Substitutions in a nanobody designed against HycI

The target is the hydrogenase maturation peptidase HycI from an unclassified member of Candidatus Omnitrophota.

Target sequence: MTIPMFKDILKGKVVIVGIGNKMRGDDGFGPALVGEIEGSVKAVCIDAGNSPENYTGKIANENPDTVLLVDAVHLDLKPGEYEILKSSEIEKSGFTTHDISPRMFIEYLKNRTGADIYMLGIQPENISLGARMSPSVKKTLSEISELIAEACSA

Starting nanobody, numbered sequentially along the chain: DVQLVESGGGLVQAGGSLRLSCAASGFTVDSHGMWWGRQAPGKGREWVSGIFKRGGSTAYASSVKGRFTISRDNAKNTLYLQMNNLKPEDTALYYCARYNGDNKDADAYWGQGTQVTVSS

Predicted starting complex, target first:
Amino acid sequence: MTIPMFKDILKGKVVIVGIGNKMRGDDGFGPALVGEIEGSVKAVCIDAGNSPENYTGKIANENPDTVLLVDAVHLDLKPGEYEILKSSEIEKSGFTTHDISPRMFIEYLKNRTGADIYMLGIQPENISLGARMSPSVKKTLSEISELIAEACSA
Amino acid sequence: DVQLVESGGGLVQAGGSLRLSCAASGFTVDSHGMWWGRQAPGKGREWVSGIFKRGGSTAYASSVKGRFTISRDNAKNTLYLQMNNLKPEDTALYYCARYNGDNKDADAYWGQGTQVTVSS
């Protein structure tokens, strides 16, 4: 995976949506990423917590060209490794996250916007209540923040 | 009024060092995400380095990582770019920038720039 991947997908008006629970270790990755980059990248950053479906209106009102969903999901990878999937790849999978099928959420977004929709999924190590973010996931947070800053510069 | 004034550019031989300064007025340098960009003749703008709003974490483009260091001095309200081991390909107009914080405006505030020329 190379820096051109982010530059190739984060085009036009970008909305970045952090999904997850800050109280559960690595499951807080999405919210932590948007919190880190907000105000420092050319993108609208939304902390959706555990309830991304409540933000479909807010996302649509931005008239985005690209939506990046950021979540910690089991991908059968080493902790801190990540993948970026286009919405069509997500729709073919059967995995779920935070009691919400990504397929249904993505379908609502596609019907409400003309945006390209991607998911950045990071493999967590520890999602226990009260846990801190693990070192491997925290390293990836810093790396992805840097890549997004370069890709979404003004 | 928000203003950014870059200084510290000049002519330097390859392998040399320069420190760029960006004097800010109309806001404090620790209240917004800030970054350095550059534009070489005949090329588009290139993001070089940023310092994030929260926590002051720093980030670098791969082409300058390990050679350049971004920093800020809140007392002087100034952003810096320390450039070491300069190469001819670092020749560019360097400018500092601050994000508006409001995504309705696609552009950031930026200064007029300071020229860096690296001779071989």

Nothing here is measured in a lab: structures and outcomes alike are computed predictions.

Problem: The starting nanobody is the first running best, and its W35, in CDR1, rests against the target's A154. What does W35Y do?

Solution: Computed binding goes down sharply, and the nanobody can no longer be placed reliably on the target. Tyrosine is still aromatic, but its smaller ring may not cover A154 or support the surrounding nanobody surface as tryptophan does.

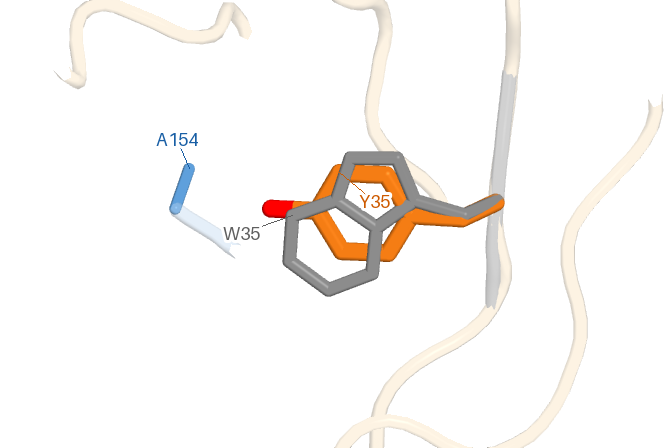
W35Y laid onto the earlier pose beside target A154, with the old side chain gray, the new one orange and the target blue. Each close-up shows one of several predicted models, with close polar atoms joined by dashes; the text follows the consensus of the predictions, so the two can differ.

Problem: The backbone of G33, in CDR1, hydrogen bonds to the backbone of target G39. What happens when G33A accompanies W35Y?

Solution: This design is a far poorer predicted binder than the running best, with no dependable placement. A methyl group might crowd the backbone contact, but W35Y is already very damaging alone, so the effect of G33A is unknown.

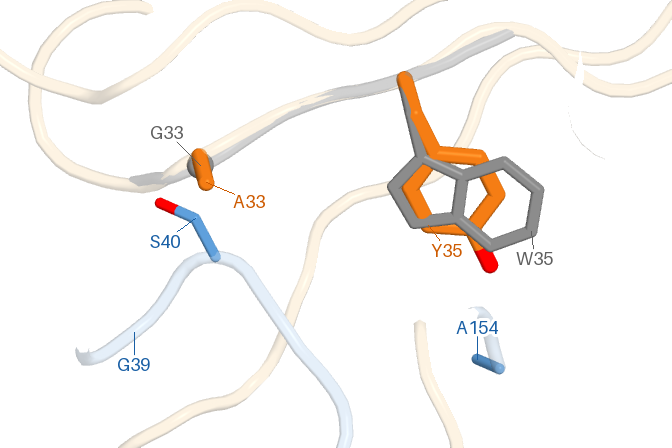
G33A and W35Y laid onto the earlier pose, with target G39, S40 and A154.

Problem: K53 in CDR2 hydrogen bonds through its backbone to target S40, and N103 in CDR3 lies against target V44. How does K53A with N103G fare?

Solution: The pair is predicted to weaken binding greatly, leaving the new contacts uncertain. Both substitutions strip side-chain atoms from binding loops, which could loosen them, but this design cannot apportion the loss.

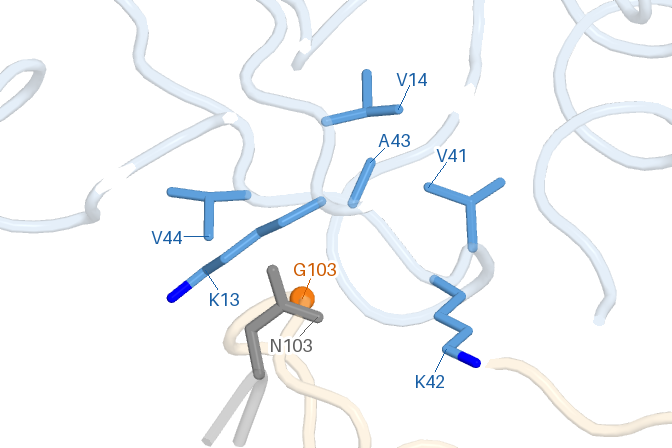
N103G with target K13, V14 and V41 through V44.

Problem: Y99 in CDR3 lies against target S40, V41 and K42 and hydrogen bonds to the backbones of C152 and A154. A108, also in CDR3, has no lasting target contact. What follows from Y99V with A108F?

Solution: The design is predicted to bind more weakly, and its position on the target is unresolved. Valine lacks the reach and hydroxyl that probably let tyrosine span both target segments, though A108F may also contribute.

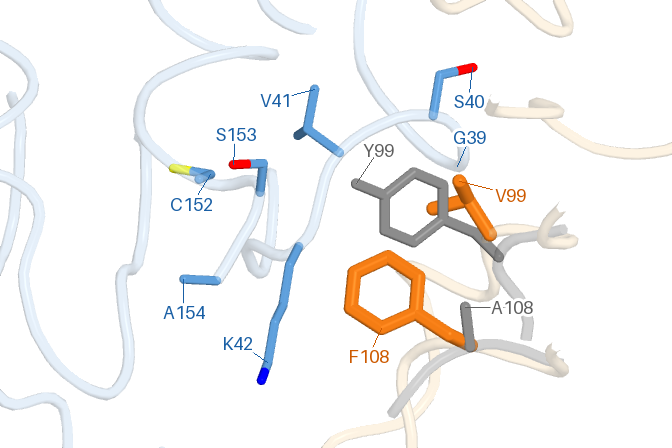
Y99V and A108F with target G39 through K42 and C152 through A154.

Problem: In CDR2, F52 sits against target S40, S145 and A149, while S57 hydrogen bonds to target E36. What do F52H and S57R do together?

Solution: Computed binding is about the same, so the running best stays. The nanobody sits differently, with H52 hydrogen bonding to the backbone of target G35 and touching I37 and S40. Its R57 bonds to the backbone of target E36, touches I37, S40 and S145, and forms a salt bridge with E146. These contacts seem to replace the old ones without improving on them.

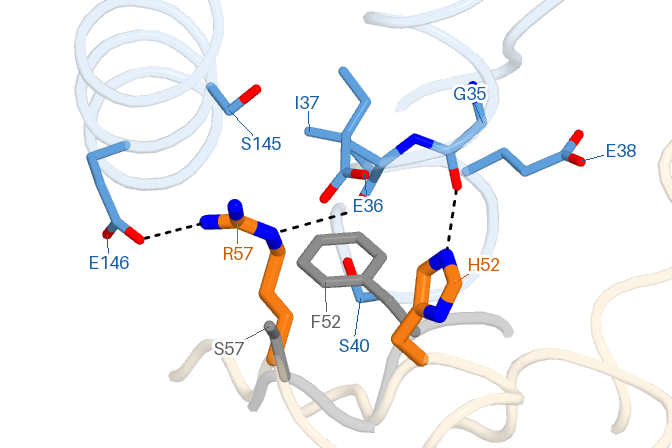
F52H and S57R, with the old binder laid onto the new pose, near target G35, E36, S40 and E146.

Problem: What if the nanobody's N103, which touches target V44, takes the single substitution N103V?

Solution: This is expected to reduce affinity greatly, and no reliable complex emerges. A hydrophobic side chain beside V44 looks reasonable, so the contacts do not explain the loss. Valine branches close to the backbone and may disfavor a loop shape that asparagine allows.

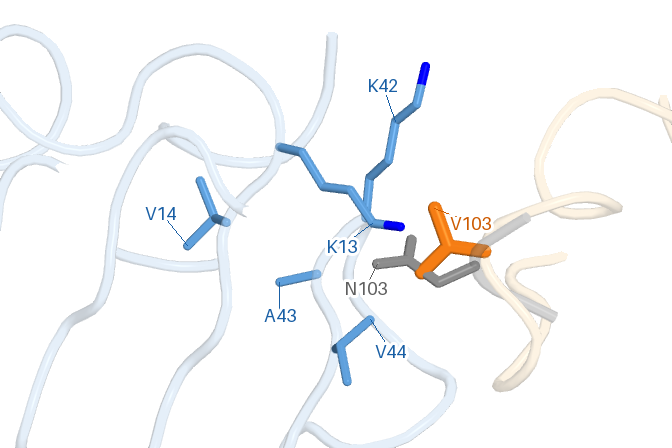
N103V with target K13, V14, K42, A43 and V44.

Problem: A108 in CDR3 makes no consistent contact with the target. What is the effect of A108W?

Solution: The design is predicted to bind much more weakly, with no clear docking position. The bulky indole may disturb CDR3 or its neighbors, even from outside the interface.

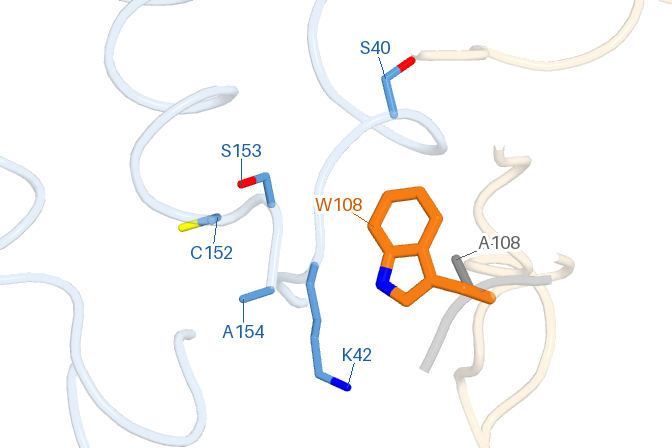
A108W with target S40, K42 and C152 through A154.

Problem: The nanobody's S57 hydrogen bonds to target E36. How does S57R fare alone?

Solution: Predicted affinity hardly changes, and the substitution is not kept. R57 lies against target E36 and S142, forming a salt bridge with the former and a hydrogen bond with the latter. Meanwhile, the nanobody's G33 loses its bond to target G39, and Y99 its bond to target C152. The gains and losses plausibly cancel.

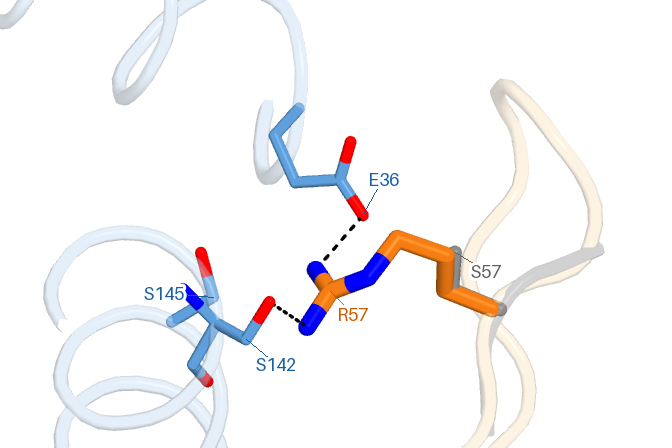
S57R with target E36, S142 and S145.

Problem: The nanobody's Y99 touches target S40 through K42 and bonds to the backbones of C152 and A154. What does Y99F, which removes only the hydroxyl, do?

Solution: Computed binding goes down, and the arrangement of the complex becomes uncertain. Because the ring remains, this suggests that the hydroxyl matters, probably as a partner for the target backbone.

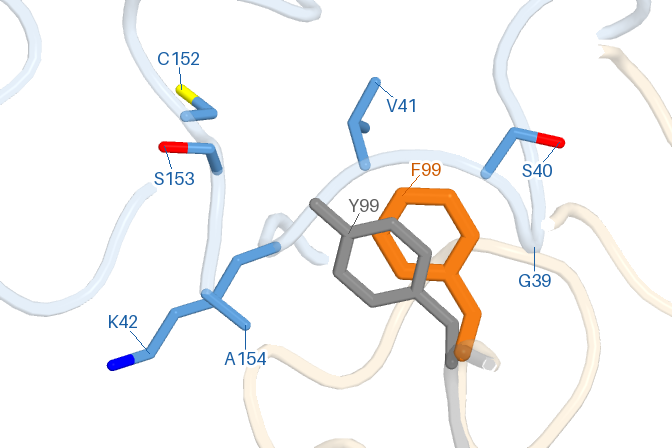
Y99F laid onto the earlier pose, with target G39 through K42 and C152 through A154.

Problem: The nanobody's K53 bonds to target S40 through its backbone. What happens with K53A on its own?

Solution: It is predicted to weaken binding greatly, and the nanobody finds no convincing position. This could be enough to account for the earlier result with N103G. Alanine has the same backbone, so the contact alone offers no explanation, but a longer side chain may help hold CDR2 in shape.

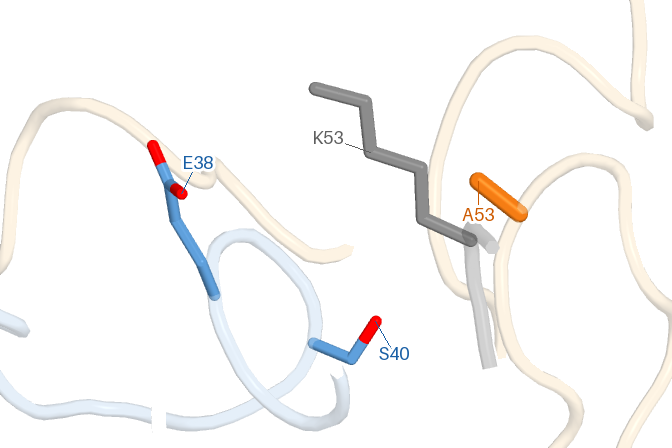
K53A laid onto the earlier pose, with target E38 and S40.

Problem: The nanobody's Y99 lies between the target's S40 loop and its C152 to A154 tail. What results from Y99H?

Solution: The design is a much poorer predicted binder, with no trustworthy contacts to inspect. Histidine can hydrogen bond, but it is shorter and may bury polar atoms without reaching their partners.

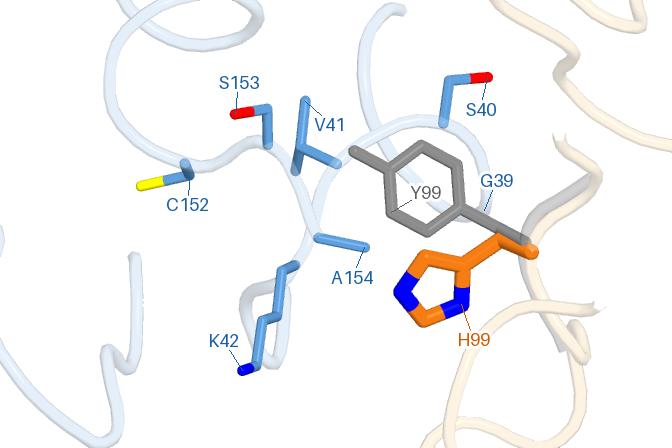
Y99H laid onto the earlier pose, with target G39 through K42 and C152 through A154.

Problem: G55 in CDR2 has no regular partner on the target. What does G55S do?

Solution: The design is predicted to bind much more tightly and becomes the running best. S55 hydrogen bonds to target E36, while the nanobody's S57 gives up its bond to that residue. Y99 now touches target G39 and bonds to the backbone of V41, although its bond to C152 is lost, as is the one between G33 and target G39. A small hydroxyl at position 55 may be well placed for the glutamate, and replacing glycine may also steady the loop.

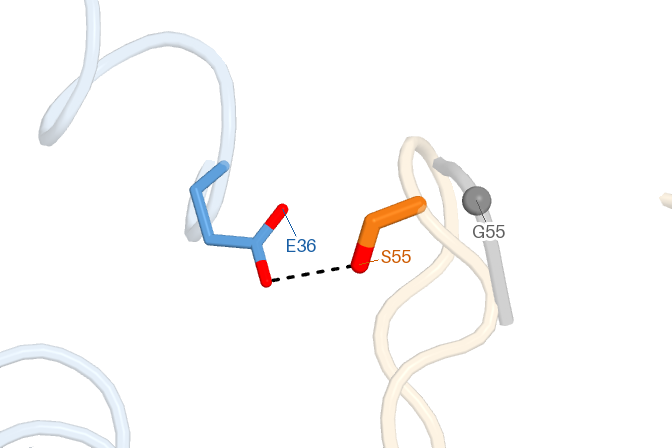
G55S with target E36.

Problem: With S55 in place, D105 in CDR3 makes no lasting target contact. How does D105G fare?

Solution: Computed binding goes up, and the running best now carries both G55S and D105G. G105 only grazes target V41, K42 and A43. Elsewhere, the nanobody's W35 and Y99 settle against target A154, and Y99 trades its bond to the V41 backbone for one to the A154 backbone. Removing the charged side chain, or adding flexibility, may let the nanobody sit closer to the target's tail.

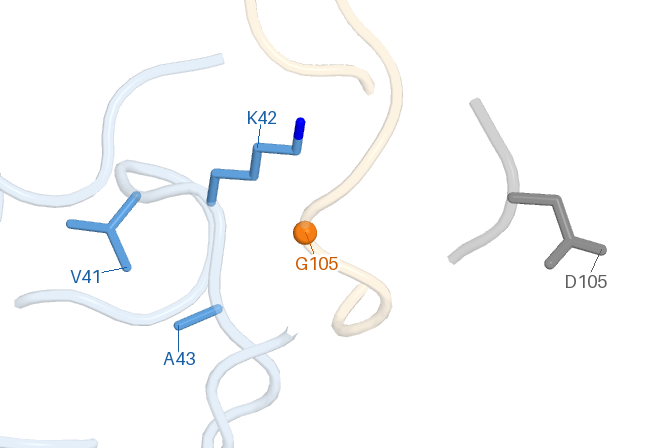
D105G, with the old binder laid onto the new pose, near target V41, K42 and A43.

Problem: In the running best, K53 still bonds through its backbone to target S40, while N103 now lies against target E38 and C45 and bonds to the C45 backbone. What do K53L and N103G do together?

Solution: The pair is expected to enhance affinity, and both substitutions join the running best. L53 keeps the bond to target S40, G103 has no consistent target contact, and G33 regains its backbone bond to target G39. Leucine may supply bulk that lysine has and alanine lacks, while glycine may let CDR3 relax. Neither is tested alone, so the credit belongs to the pair.

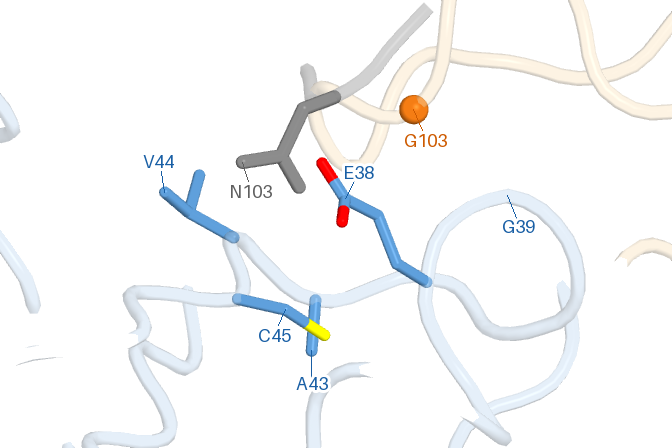
N103G with target E38, G39 and A43 through C45.

Problem: The nanobody's G33 bonds backbone to backbone with target G39, and R54 in CDR2 brushes target G35, E36 and E38. What follows from G33S with R54Y?

Solution: Computed binding goes down steeply, and the complex loses its well-defined arrangement. A side chain at position 33 may obstruct the close approach of the two backbones, but the new ring or lost charge at position 54 could also be responsible.

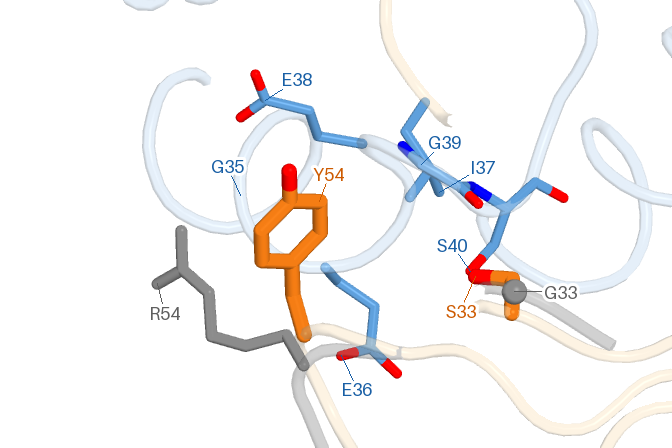
G33S and R54Y laid onto the earlier pose, with target G35 through S40.

Problem: The nanobody's R54 makes light contact with target G35, E36 and E38, and its G103 has no regular partner. What is the effect of R54Q with G103R?

Solution: This design is predicted to bind far more weakly than the running best. Q54 rests against target G35 and E36 and bonds to the E38 backbone, while R103 just reaches target E62. Y99, however, loses its bonds to both target C152 and A154. Losing a positive charge near two glutamates may hurt, and arginine may reshape CDR3, but the two effects cannot be separated.

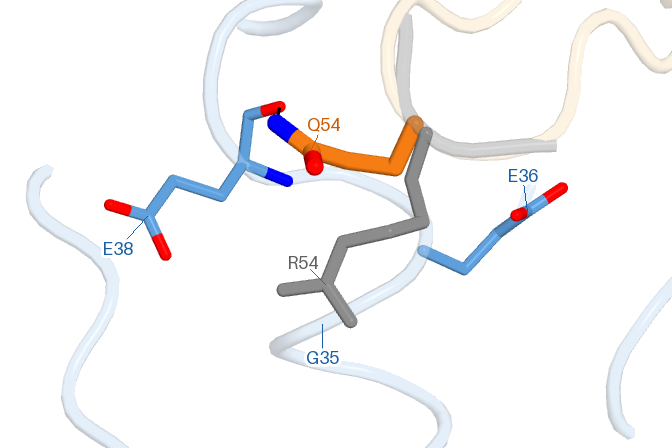
R54Q with target G35, E36 and E38.

Problem: The nanobody's Y99 contacts target G39 through K42 and A154, and bonds to the backbones of C152 and A154. K104, also in CDR3, skims target V44. How does Y99W with K104V fare?

Solution: The pair is expected to reduce affinity and is not kept. W99 touches target S40, V41, K42 and S153 and bonds to the S40 backbone instead of the tail. V104 still only skims target V44, and W35 comes away from target A154. The larger ring probably cannot reproduce tyrosine's bridge, though K104V may share in the loss.

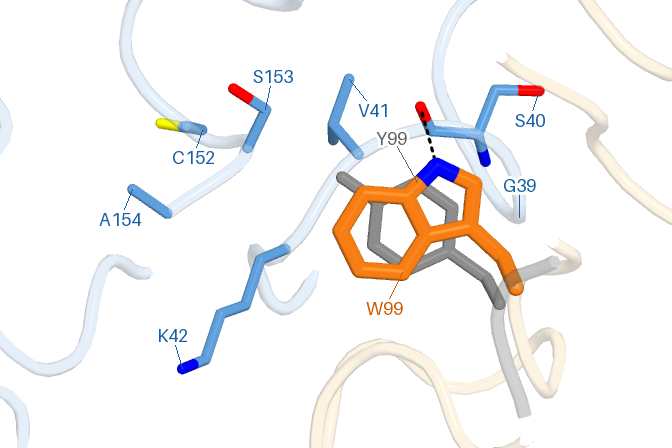
Y99W with target G39 through K42 and C152 through A154.

The best design overall carries K53L, G55S, N103G and D105G. It is predicted to bind far more tightly than the starting nanobody, and its interface is modelled with confidence.

Final sequence: DVQLVESGGGLVQAGGSLRLSCAASGFTVDSHGMWWGRQAPGKGREWVSGIFLRSGSTAYASSVKGRFTISRDNAKNTLYLQMNNLKPEDTALYYCARYNGDGKGADAYWGQGTQVTVSS

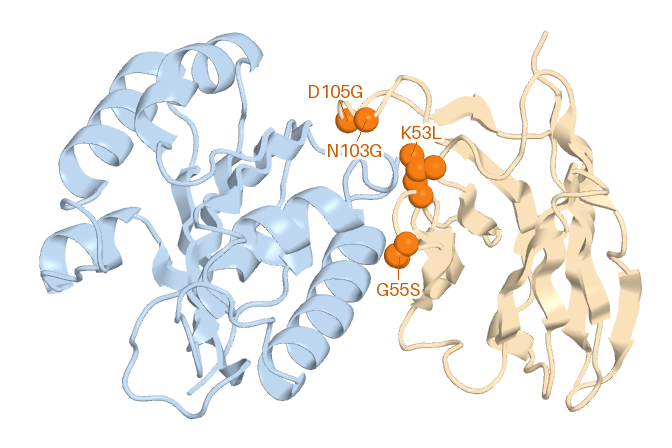
The whole final complex, with the target pale blue, the nanobody pale orange and the side chains that differ from the start as orange spheres.

The predictions favor a binder that holds the target's G39 to K42 loop and its C152 to A154 tail together. Tyrosine at nanobody position 99 does this, apparently with its ring against the loop and its hydroxyl toward the tail's backbone. Tryptophan at 35 covers target A154, and glycine at 33 bonds to the backbone of target G39. Against the neighboring target helix, aromatic W47 and F52 meet A149, while A59, the Y60 backbone and the positive K65 engage E146. Of these helix contacts, only F52 is varied.

In CDR2, the predictions favor serine at 55 to bond with target E36, and a sizeable side chain at 53, which need not be charged. In CDR3, they favor glycine at 105 and, together with L53, glycine at 103. They argue against replacing Y99, and against tyrosine at 35, alanine at 53, valine at 103 and tryptophan at 108. Keeping G33 and R54 also looks prudent, though that evidence comes only from paired substitutions. An added salt bridge, as with S57R, may bring no predicted gain when backbone bonds to the target's loop and tail are lost along the way.